# Fitting a nanobody to a DUF2922 protein from Clostridium bornimense

This site asks a binder to do two kinds of chemistry at once. Greasy side chains from a helix and nearby strands need a close-fitting nonpolar cover, while the backbone of a strand needs well-placed hydrogen-bond partners. The target is a DUF2922 domain-containing protein from Clostridium bornimense. Nothing here has been made or assayed: every structure and binding effect is a prediction.

Target sequence: MAKTLQMSFITAAGSKVSMNVPNPKDSITEEEVKTFMNLVKDKNIVETKGGDIIAIDSAKIVETSTTSLNVL

Starting nanobody: EVQLVESGGGLVQPGGSLRLSCAASGSTFIFYQMAWYRQAPGKGRELVAGIYIFGNIEYADSVKGRFTISRDNAKNTLYLQMNSLRPEDTAVYYCAFRELQVDDDPAVDYWGQGTLVTVSS

Structure prediction before any mutation:
Amino acid sequence: MAKTLQMSFITAAGSKVSMNVPNPKDSITEEEVKTFMNLVKDKNIVETKGGDIIAIDSAKIVETSTTSLNVL
Amino acid sequence: EVQLVESGGGLVQPGGSLRLSCAASGSTFIFYQMAWYRQAPGKGRELVAGIYIFGNIEYADSVKGRFTISRDNAKNTLYLQMNSLRPEDTAVYYCAFRELQVDDDPAVDYWGQGTLVTVSS
């Protein structure tokens, strides 16, 4: 199964943008994610189509599983 | 964008140790996946070790227990400590930084120029 940490932000244009981290560690905490997201917002170094990141929106861990079907 | 400069390569005897450094400039260090790659003569470039902000540290099987990747965010420097070196570790070593993926955009990779490590009697 593949895990991805998706961190969502709001841009100056009002759109949403996400930053994705593949295979996050199992011991990840909400505090370290929040600290990182605030740093991204406060440093304002990510270029987006909607302008500067101005706010934190949400964060989630997405797991994807694949089941192959035998159709041959 | 970021510029990467490797250093610390050289000639060393089998069983010896070297520490490679990768100095980064031109961007904020903490927003990258960081890795060491190597390329031996006549071979493709291969992953040696990688470190990510929220991820596990990864090592190639051939270097586990001998090499240690680390970083110093205050100095914008990535390190590779290489112990118990073997002749097969001879290669040009590169540091590489990859941007975090934003939406579905392809992540951009940045590479250094490389530092030569030779392990020979």

Numbering runs sequentially along each chain, not by an antibody scheme.

In the starting model, the nanobody's CDR1 (Thr28, Ile30, Phe31) lies against the target's Phe36 to Ile45 region. In CDR2, Ile53 meets target Phe36, and Phe54 sits among target Leu5, Met7, Val21, Ile28, Glu32, Val33 and Phe36, with a backbone hydrogen bond to Lys25. In CDR3, Leu100 covers target Met19, Val21 and Phe36, while Gln101 and Asp103 hydrogen-bond to the strand carrying Ser18 and Asn20.

All mutations are in the nanobody. Each candidate is built from and compared with the current lead, initially the starting design.

## Thr28Ile, Phe31Tyr, Phe54Val and Asp103Gln

This candidate ranks worse than the starting design. It yields no reliable pose, so its contacts are unknown. Valine removes much of the bulk at 54, and glutamine lengthens a hydrogen-bonding side chain at 103, but no one mutation can be blamed.

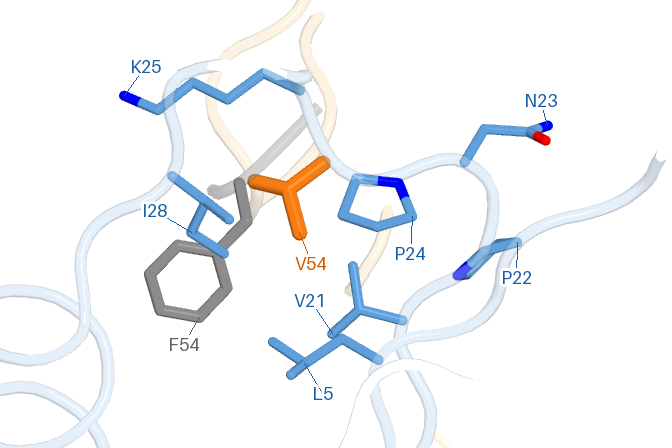
Phe54Val laid onto the earlier pose near target Leu5, Val21 and Ile28, with the old side chain gray, the new one orange and target residues blue. In every panel, a dashed line is a polar contact in that particular model; some don't hold up in repeat predictions, and the text doesn't count them.

## Phe31Met and Phe54Tyr

The pair is disfavored by the calculation, and no dependable complex emerges. Methionine gives up the ring that lay against target Phe36, Leu39 and Val40. Tyrosine brings a hydroxyl to the largely nonpolar pocket around 54, where it may lack room or a partner.

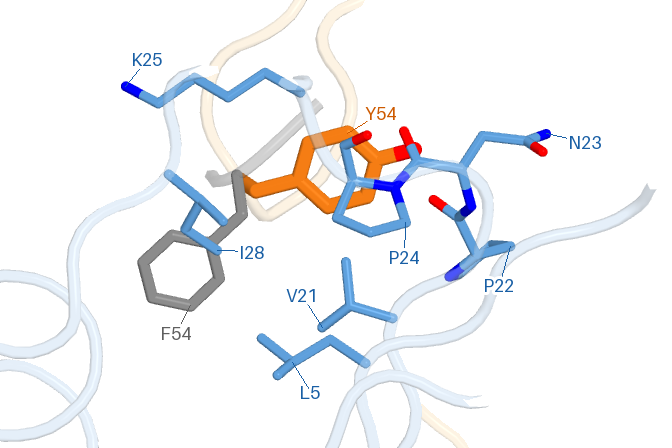
Phe54Tyr superimposed on the earlier pose, with target Leu5, Val21, Lys25 and Ile28.

## Phe31Leu, Ile53Val, Gly55Asn and Leu100Trp

These mutations score below the current lead. Two side chains that touched target Phe36 shrink, while tryptophan may crowd the space by target Met19 and Val21. Without a trustworthy pose, that remains conjecture.

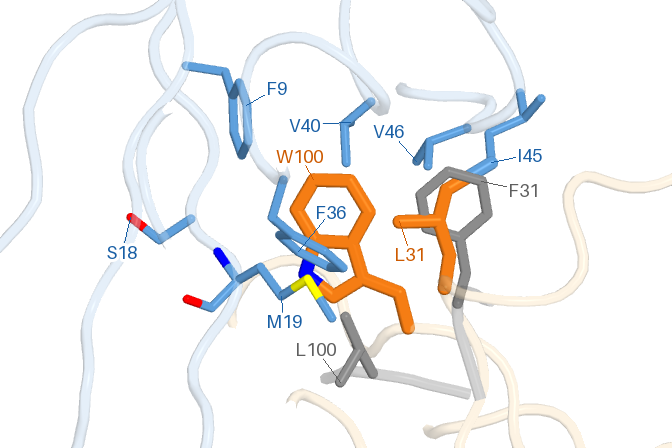
Leu100Trp and Phe31Leu with target Met19, Phe36, Val40 and Ile45.

## Phe31Leu, Tyr52Lys, Phe54Lys and Gln101Arg

This set ranks far worse, and its placement is uncertain. It adds three positive charges, including one where Phe54 filled the pocket. Burying lysine there would be costly, even with target Glu32 nearby.

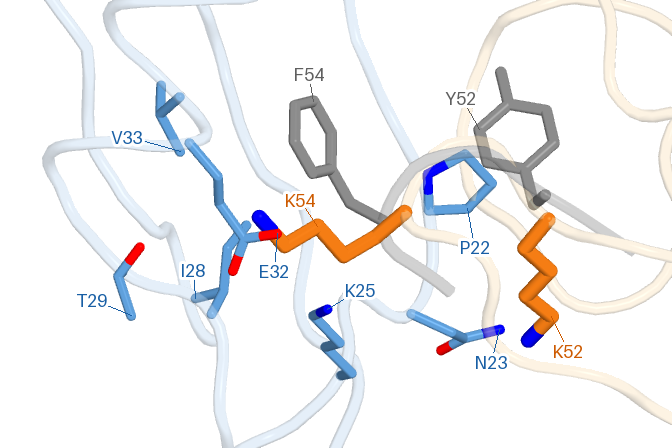
Phe54Lys and Tyr52Lys laid onto the earlier pose near target Pro22, Ile28, Glu32 and Val33.

## Phe29Ile and Tyr52Pro

This pair is predicted to improve binding and becomes the current lead. Position 29 has no steady target contact before or after. Tyr52 only grazed target Pro22, the proline makes no lasting contact, and nanobody Thr28 loses its packing against target Ile45. The contacts do not explain the gain, though a change in loop shape or stiffness might.

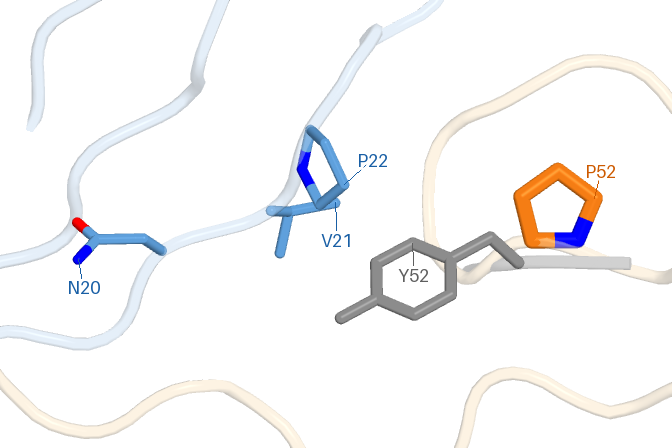
Tyr52Pro beside target Asn20, Val21 and Pro22.

## Asp103Tyr

This single mutation ranks worse and leaves no convincing pose. Asp103 rests against target Val17, exchanges backbone hydrogen bonds with Ser18 and Asn20 partners, and also bonds to the Ser18 backbone through its side chain. A bulky ring probably cannot reproduce that short-range arrangement.

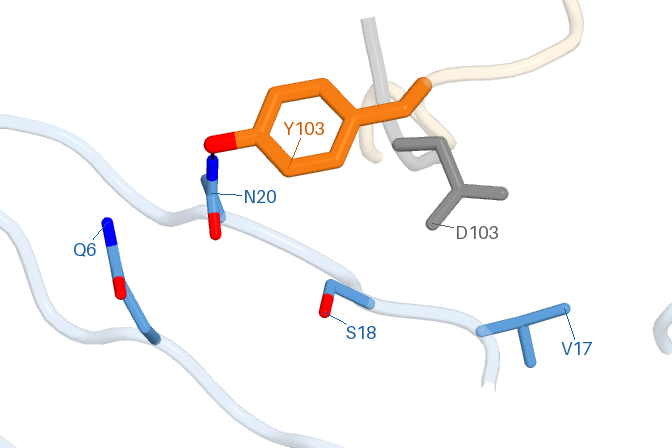
Asp103Tyr with target Gln6, Val17, Ser18 and Asn20.

## Ile30Val, Phe31Leu, Asn56Gly and Asp103Ile

The calculation strongly disfavors this combination and cannot place it reliably. Ile30 and Asn56 had only slight target contact, whereas Phe31 and Asp103 were well engaged. Isoleucine has no side-chain group to bond with target Ser18, which may be part of the cost.

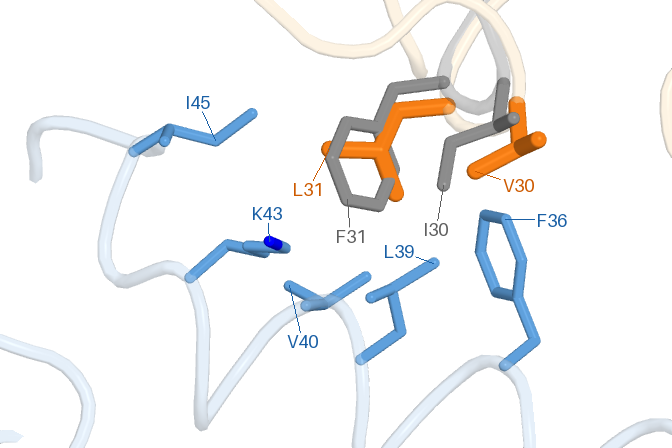
Phe31Leu and Ile30Val with target Phe36, Leu39, Val40 and Ile45.

## Ile30Tyr, Ile53Val, Leu100Gly and Asp103Lys

This candidate scores far below the current lead, with no settled binding mode. Glycine removes the side chain that met target Phe36, and lysine puts a long cation in place of a short anion at the strand. Either could plausibly hurt.

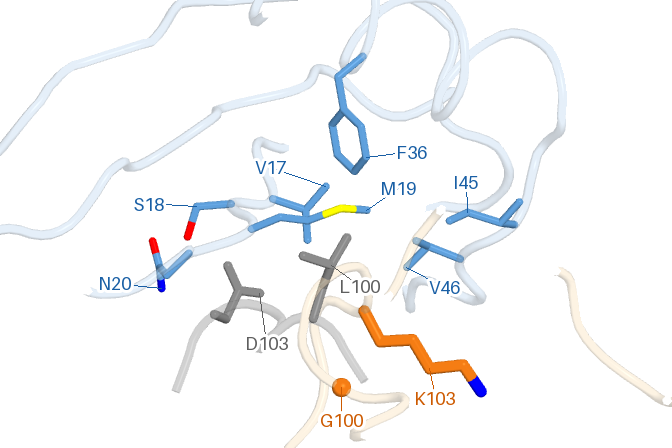
Asp103Lys and Leu100Gly laid onto the earlier pose near target Ser18, Met19, Asn20 and Phe36.

## Ile30Asp, Phe54Val, Val102Ile and Asp103Asn

Together these are predicted to impair binding. Asp30 gains a salt bridge to target Lys43, and Asn103 preserves the strand hydrogen bonds. However, Val54 loses target Met7, Val21 and the backbone bond to Lys25, and Ile102 only brushes target Val46, which valine pressed against. An underfilled pocket may outweigh the salt bridge and the new contacts elsewhere.

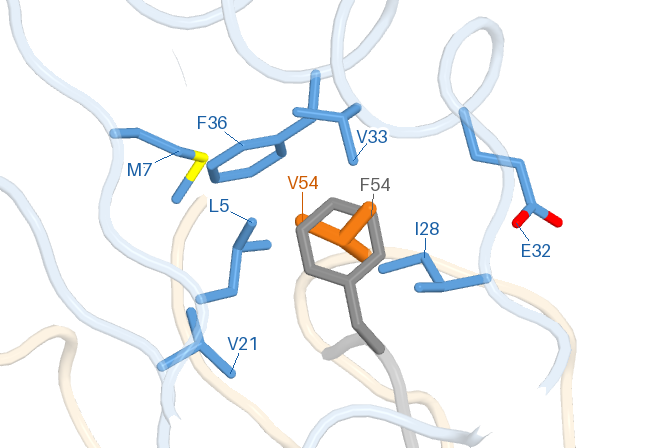
Phe54Val among target Leu5, Met7, Val21, Ile28, Val33 and Phe36.

## Leu100Ile

This mutation is favored by the calculation and joins the current lead. Leu100 had firm contact only with target Phe36, whereas isoleucine also reaches Met19 and Val21. Branching nearer the backbone may seat it better on this nonpolar patch. Leucine reached the same residues in the starting model, though, so contacts are only part of the explanation.

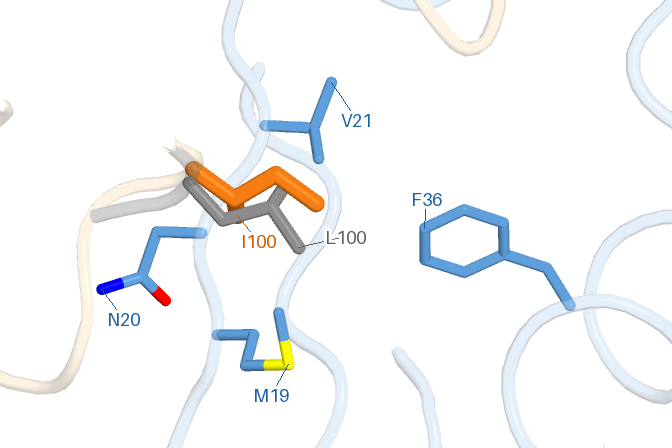
Leu100Ile with target Met19, Asn20, Val21 and Phe36.

## Phe54Leu and Ile100Val

The pair ranks worse. Leu54 keeps the backbone bond to target Lys25, but in the pocket it retains only Ile28 and Phe36. Val100 holds target Met19 and loses Val21 and Phe36. Both side chains seem too small, despite added contacts from nanobody Ile53 and Asn56.

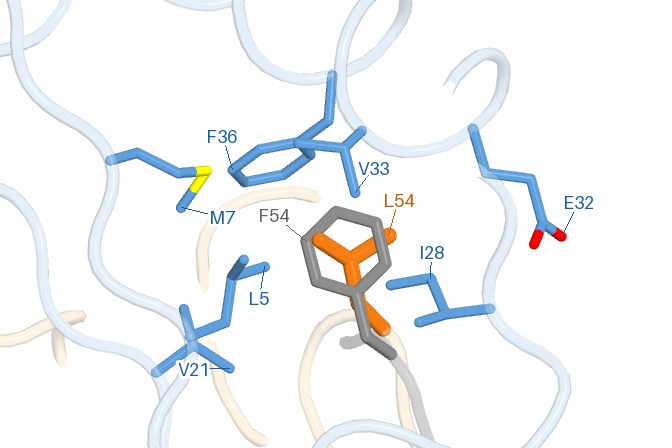
Phe54Leu with target Leu5, Met7, Val21, Ile28 and Phe36.

## Ile100Leu and Asp103Glu

This candidate scores far below the current lead. Leu100 touches the same target residues as isoleucine, and Glu103 still bonds to target Ser18, but the backbone bond to target Asn20 disappears. Returning to leucine undoes the earlier gain, and the size of the drop suggests that glutamate's extra methylene costs something too.

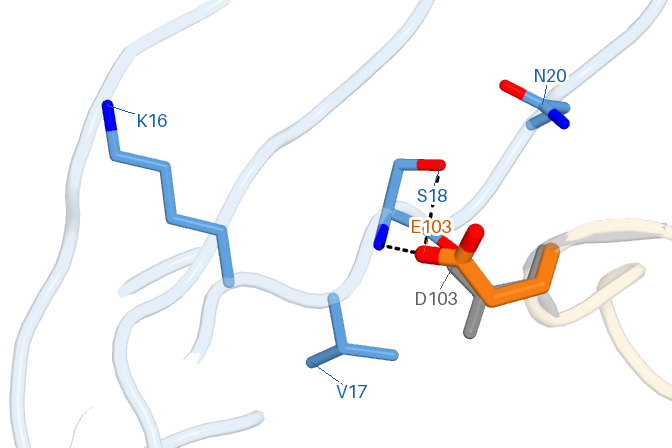
Asp103Glu beside target Lys16, Val17, Ser18 and Asn20.

## Thr28Ser, Phe31Leu, Asn56His and Val108Lys

This set ranks better, and all four mutations carry forward. Leu31 gives up target Phe36, Leu39, Val40 and Lys43, keeping Ile45 and adding Val46. Its neighbor Ile30 now rests against target Phe36 and Ile45, so CDR1 appears to share out the surface differently.

His56 leans on target Lys25, which asparagine only skimmed, and nanobody Ile53 gains target Val21, while Val102 loses target Val46. Ser28 makes little contact and Lys108 no steady one. The credit belongs to the group, especially as Phe31Leu also appeared in disfavored candidates.

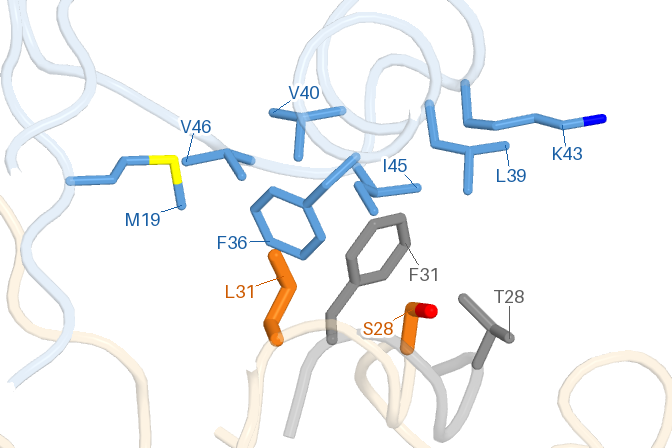
Phe31Leu and Thr28Ser with target Phe36, Leu39, Lys43, Ile45 and Val46.

## Leu31Phe and Gln101Phe

These mutations are predicted to impair binding severely, and no credible pose results. Earlier leads accommodated Phe31, which casts some suspicion on Phe101. Gln101 bonded to target Asn20 through its backbone, however, so any harm from that ring could be indirect.

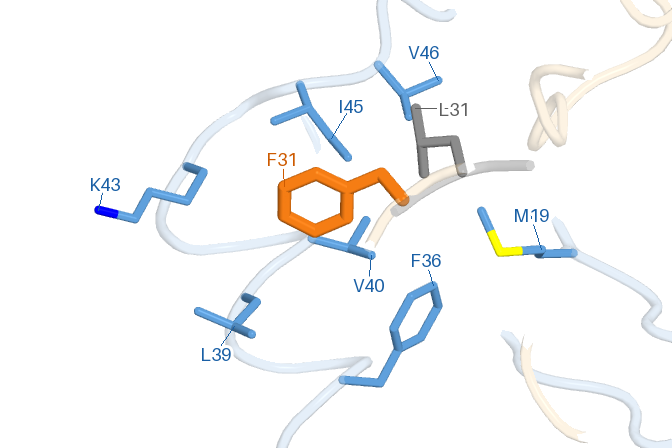
Leu31Phe with target Phe36, Leu39, Val40, Ile45 and Val46.

## Ile30Phe, His56Asn, Ile100Trp and Asp103Thr

This combination ranks far worse and has no well-defined pose. Large rings replace both isoleucines that met target Phe36, and the residues facing target Lys25 and Ser18 change as well. Crowding is plausible but cannot be separated from the other effects.

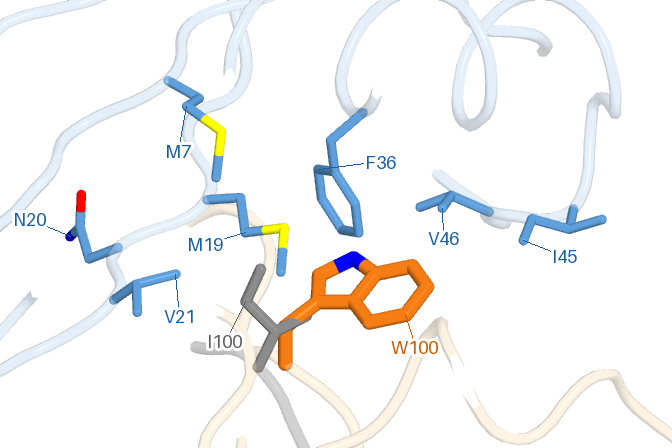
Ile100Trp with target Met7, Met19, Val21 and Phe36.

## Ile30Leu, Ile53Leu, Gly55Glu and Val102Leu

The calculation heavily disfavors this candidate. Leu30 keeps target Leu39 but loses Phe36 and Ile45, Leu53 retains its partners, and Glu55 finds no steady contact. Leu102 gains target Met19 and Val46, while nanobody Ile100 loses target Val21. Poorer nonpolar fit may contribute, though these shifts hardly account for so large a drop.

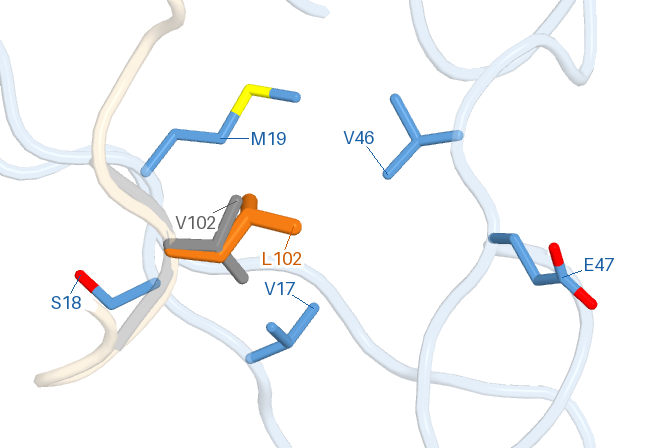
Val102Leu with target Val17, Ser18, Met19 and Val46.

## Leu31Ile

This mutation scores about level with the current lead, which keeps leucine. Isoleucine touches the same target Ile45 and Val46, although nanobody Ile30 loses target Phe36. Position 31 appears to accept either branching pattern.

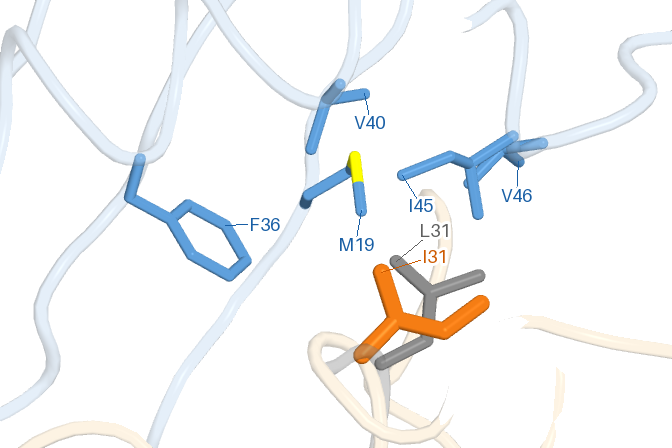
Leu31Ile with target Phe36, Val40, Ile45 and Val46.

## Leu31Tyr and Ile57Thr

The pair scores below the current lead. Tyr31 reaches target Phe36 and Val40 and keeps Ile45, but loses Val46. Nanobody Ile30 meanwhile loses its packing against target Phe36, Leu39 and Ile45, suggesting that the ring displaces its neighbor. Position 57 makes no steady contact either way, but an indirect effect remains possible.

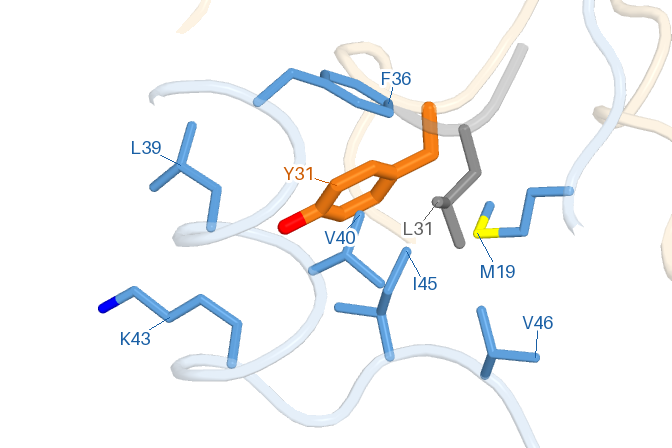
Leu31Tyr with target Phe36, Leu39, Val40, Ile45 and Val46.

## The resulting design

The best design overall carries Thr28Ser, Phe29Ile, Phe31Leu, Tyr52Pro, Asn56His, Leu100Ile and Val108Lys. It ranks far better than the start, and its predicted interface is moderately confident.

Final nanobody: EVQLVESGGGLVQPGGSLRLSCAASGSSIILYQMAWYRQAPGKGRELVAGIPIFGHIEYADSVKGRFTISRDNAKNTLYLQMNSLRPEDTAVYYCAFREIQVDDDPAKDYWGQGTLVTVSS

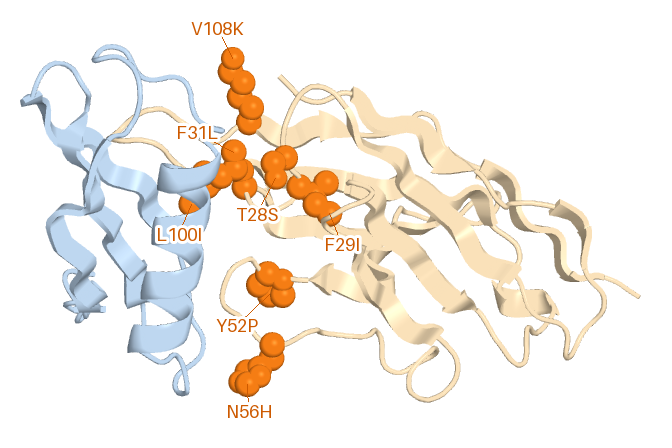
The whole final complex, with the target pale blue, the nanobody pale orange and side chains that differ from the start as orange spheres.

## What this target wants from a binder

The predictions favor a fitted nonpolar cover around target Phe36. Nanobody Phe54 fills the pocket lined by target Leu5, Met7, Val21, Ile28 and Val33. Every candidate replacing it ranks worse, although none changes it alone. Isoleucine at 100 is preferred to leucine over target Met19 and Val21, with nanobody Ile53 supporting the same patch.

In CDR1, the modelled preference is for Ile30 beside leucine or isoleucine at 31, together covering target Leu39, Ile45 and Val46. His56 against target Lys25 and Pro52 both belong to favored groups, with their individual contributions unresolved.

Along the target strand, the predictions favor retaining nanobody Gln101 and the short, polar Asp103, with their hydrogen bonds to target Ser18 and Asn20. Asparagine preserves the bonds at 103, but appears only in a disfavored combination.

The calculations argue against bulky, long or nonpolar residues at 103, smaller or more polar ones at 54, and either shrinking 100 or enlarging it to tryptophan. Most of that evidence comes from combined mutations. Also avoid gaining contacts at a neighbor's expense, since the favored fit depends on adjacent side chains sharing the surface.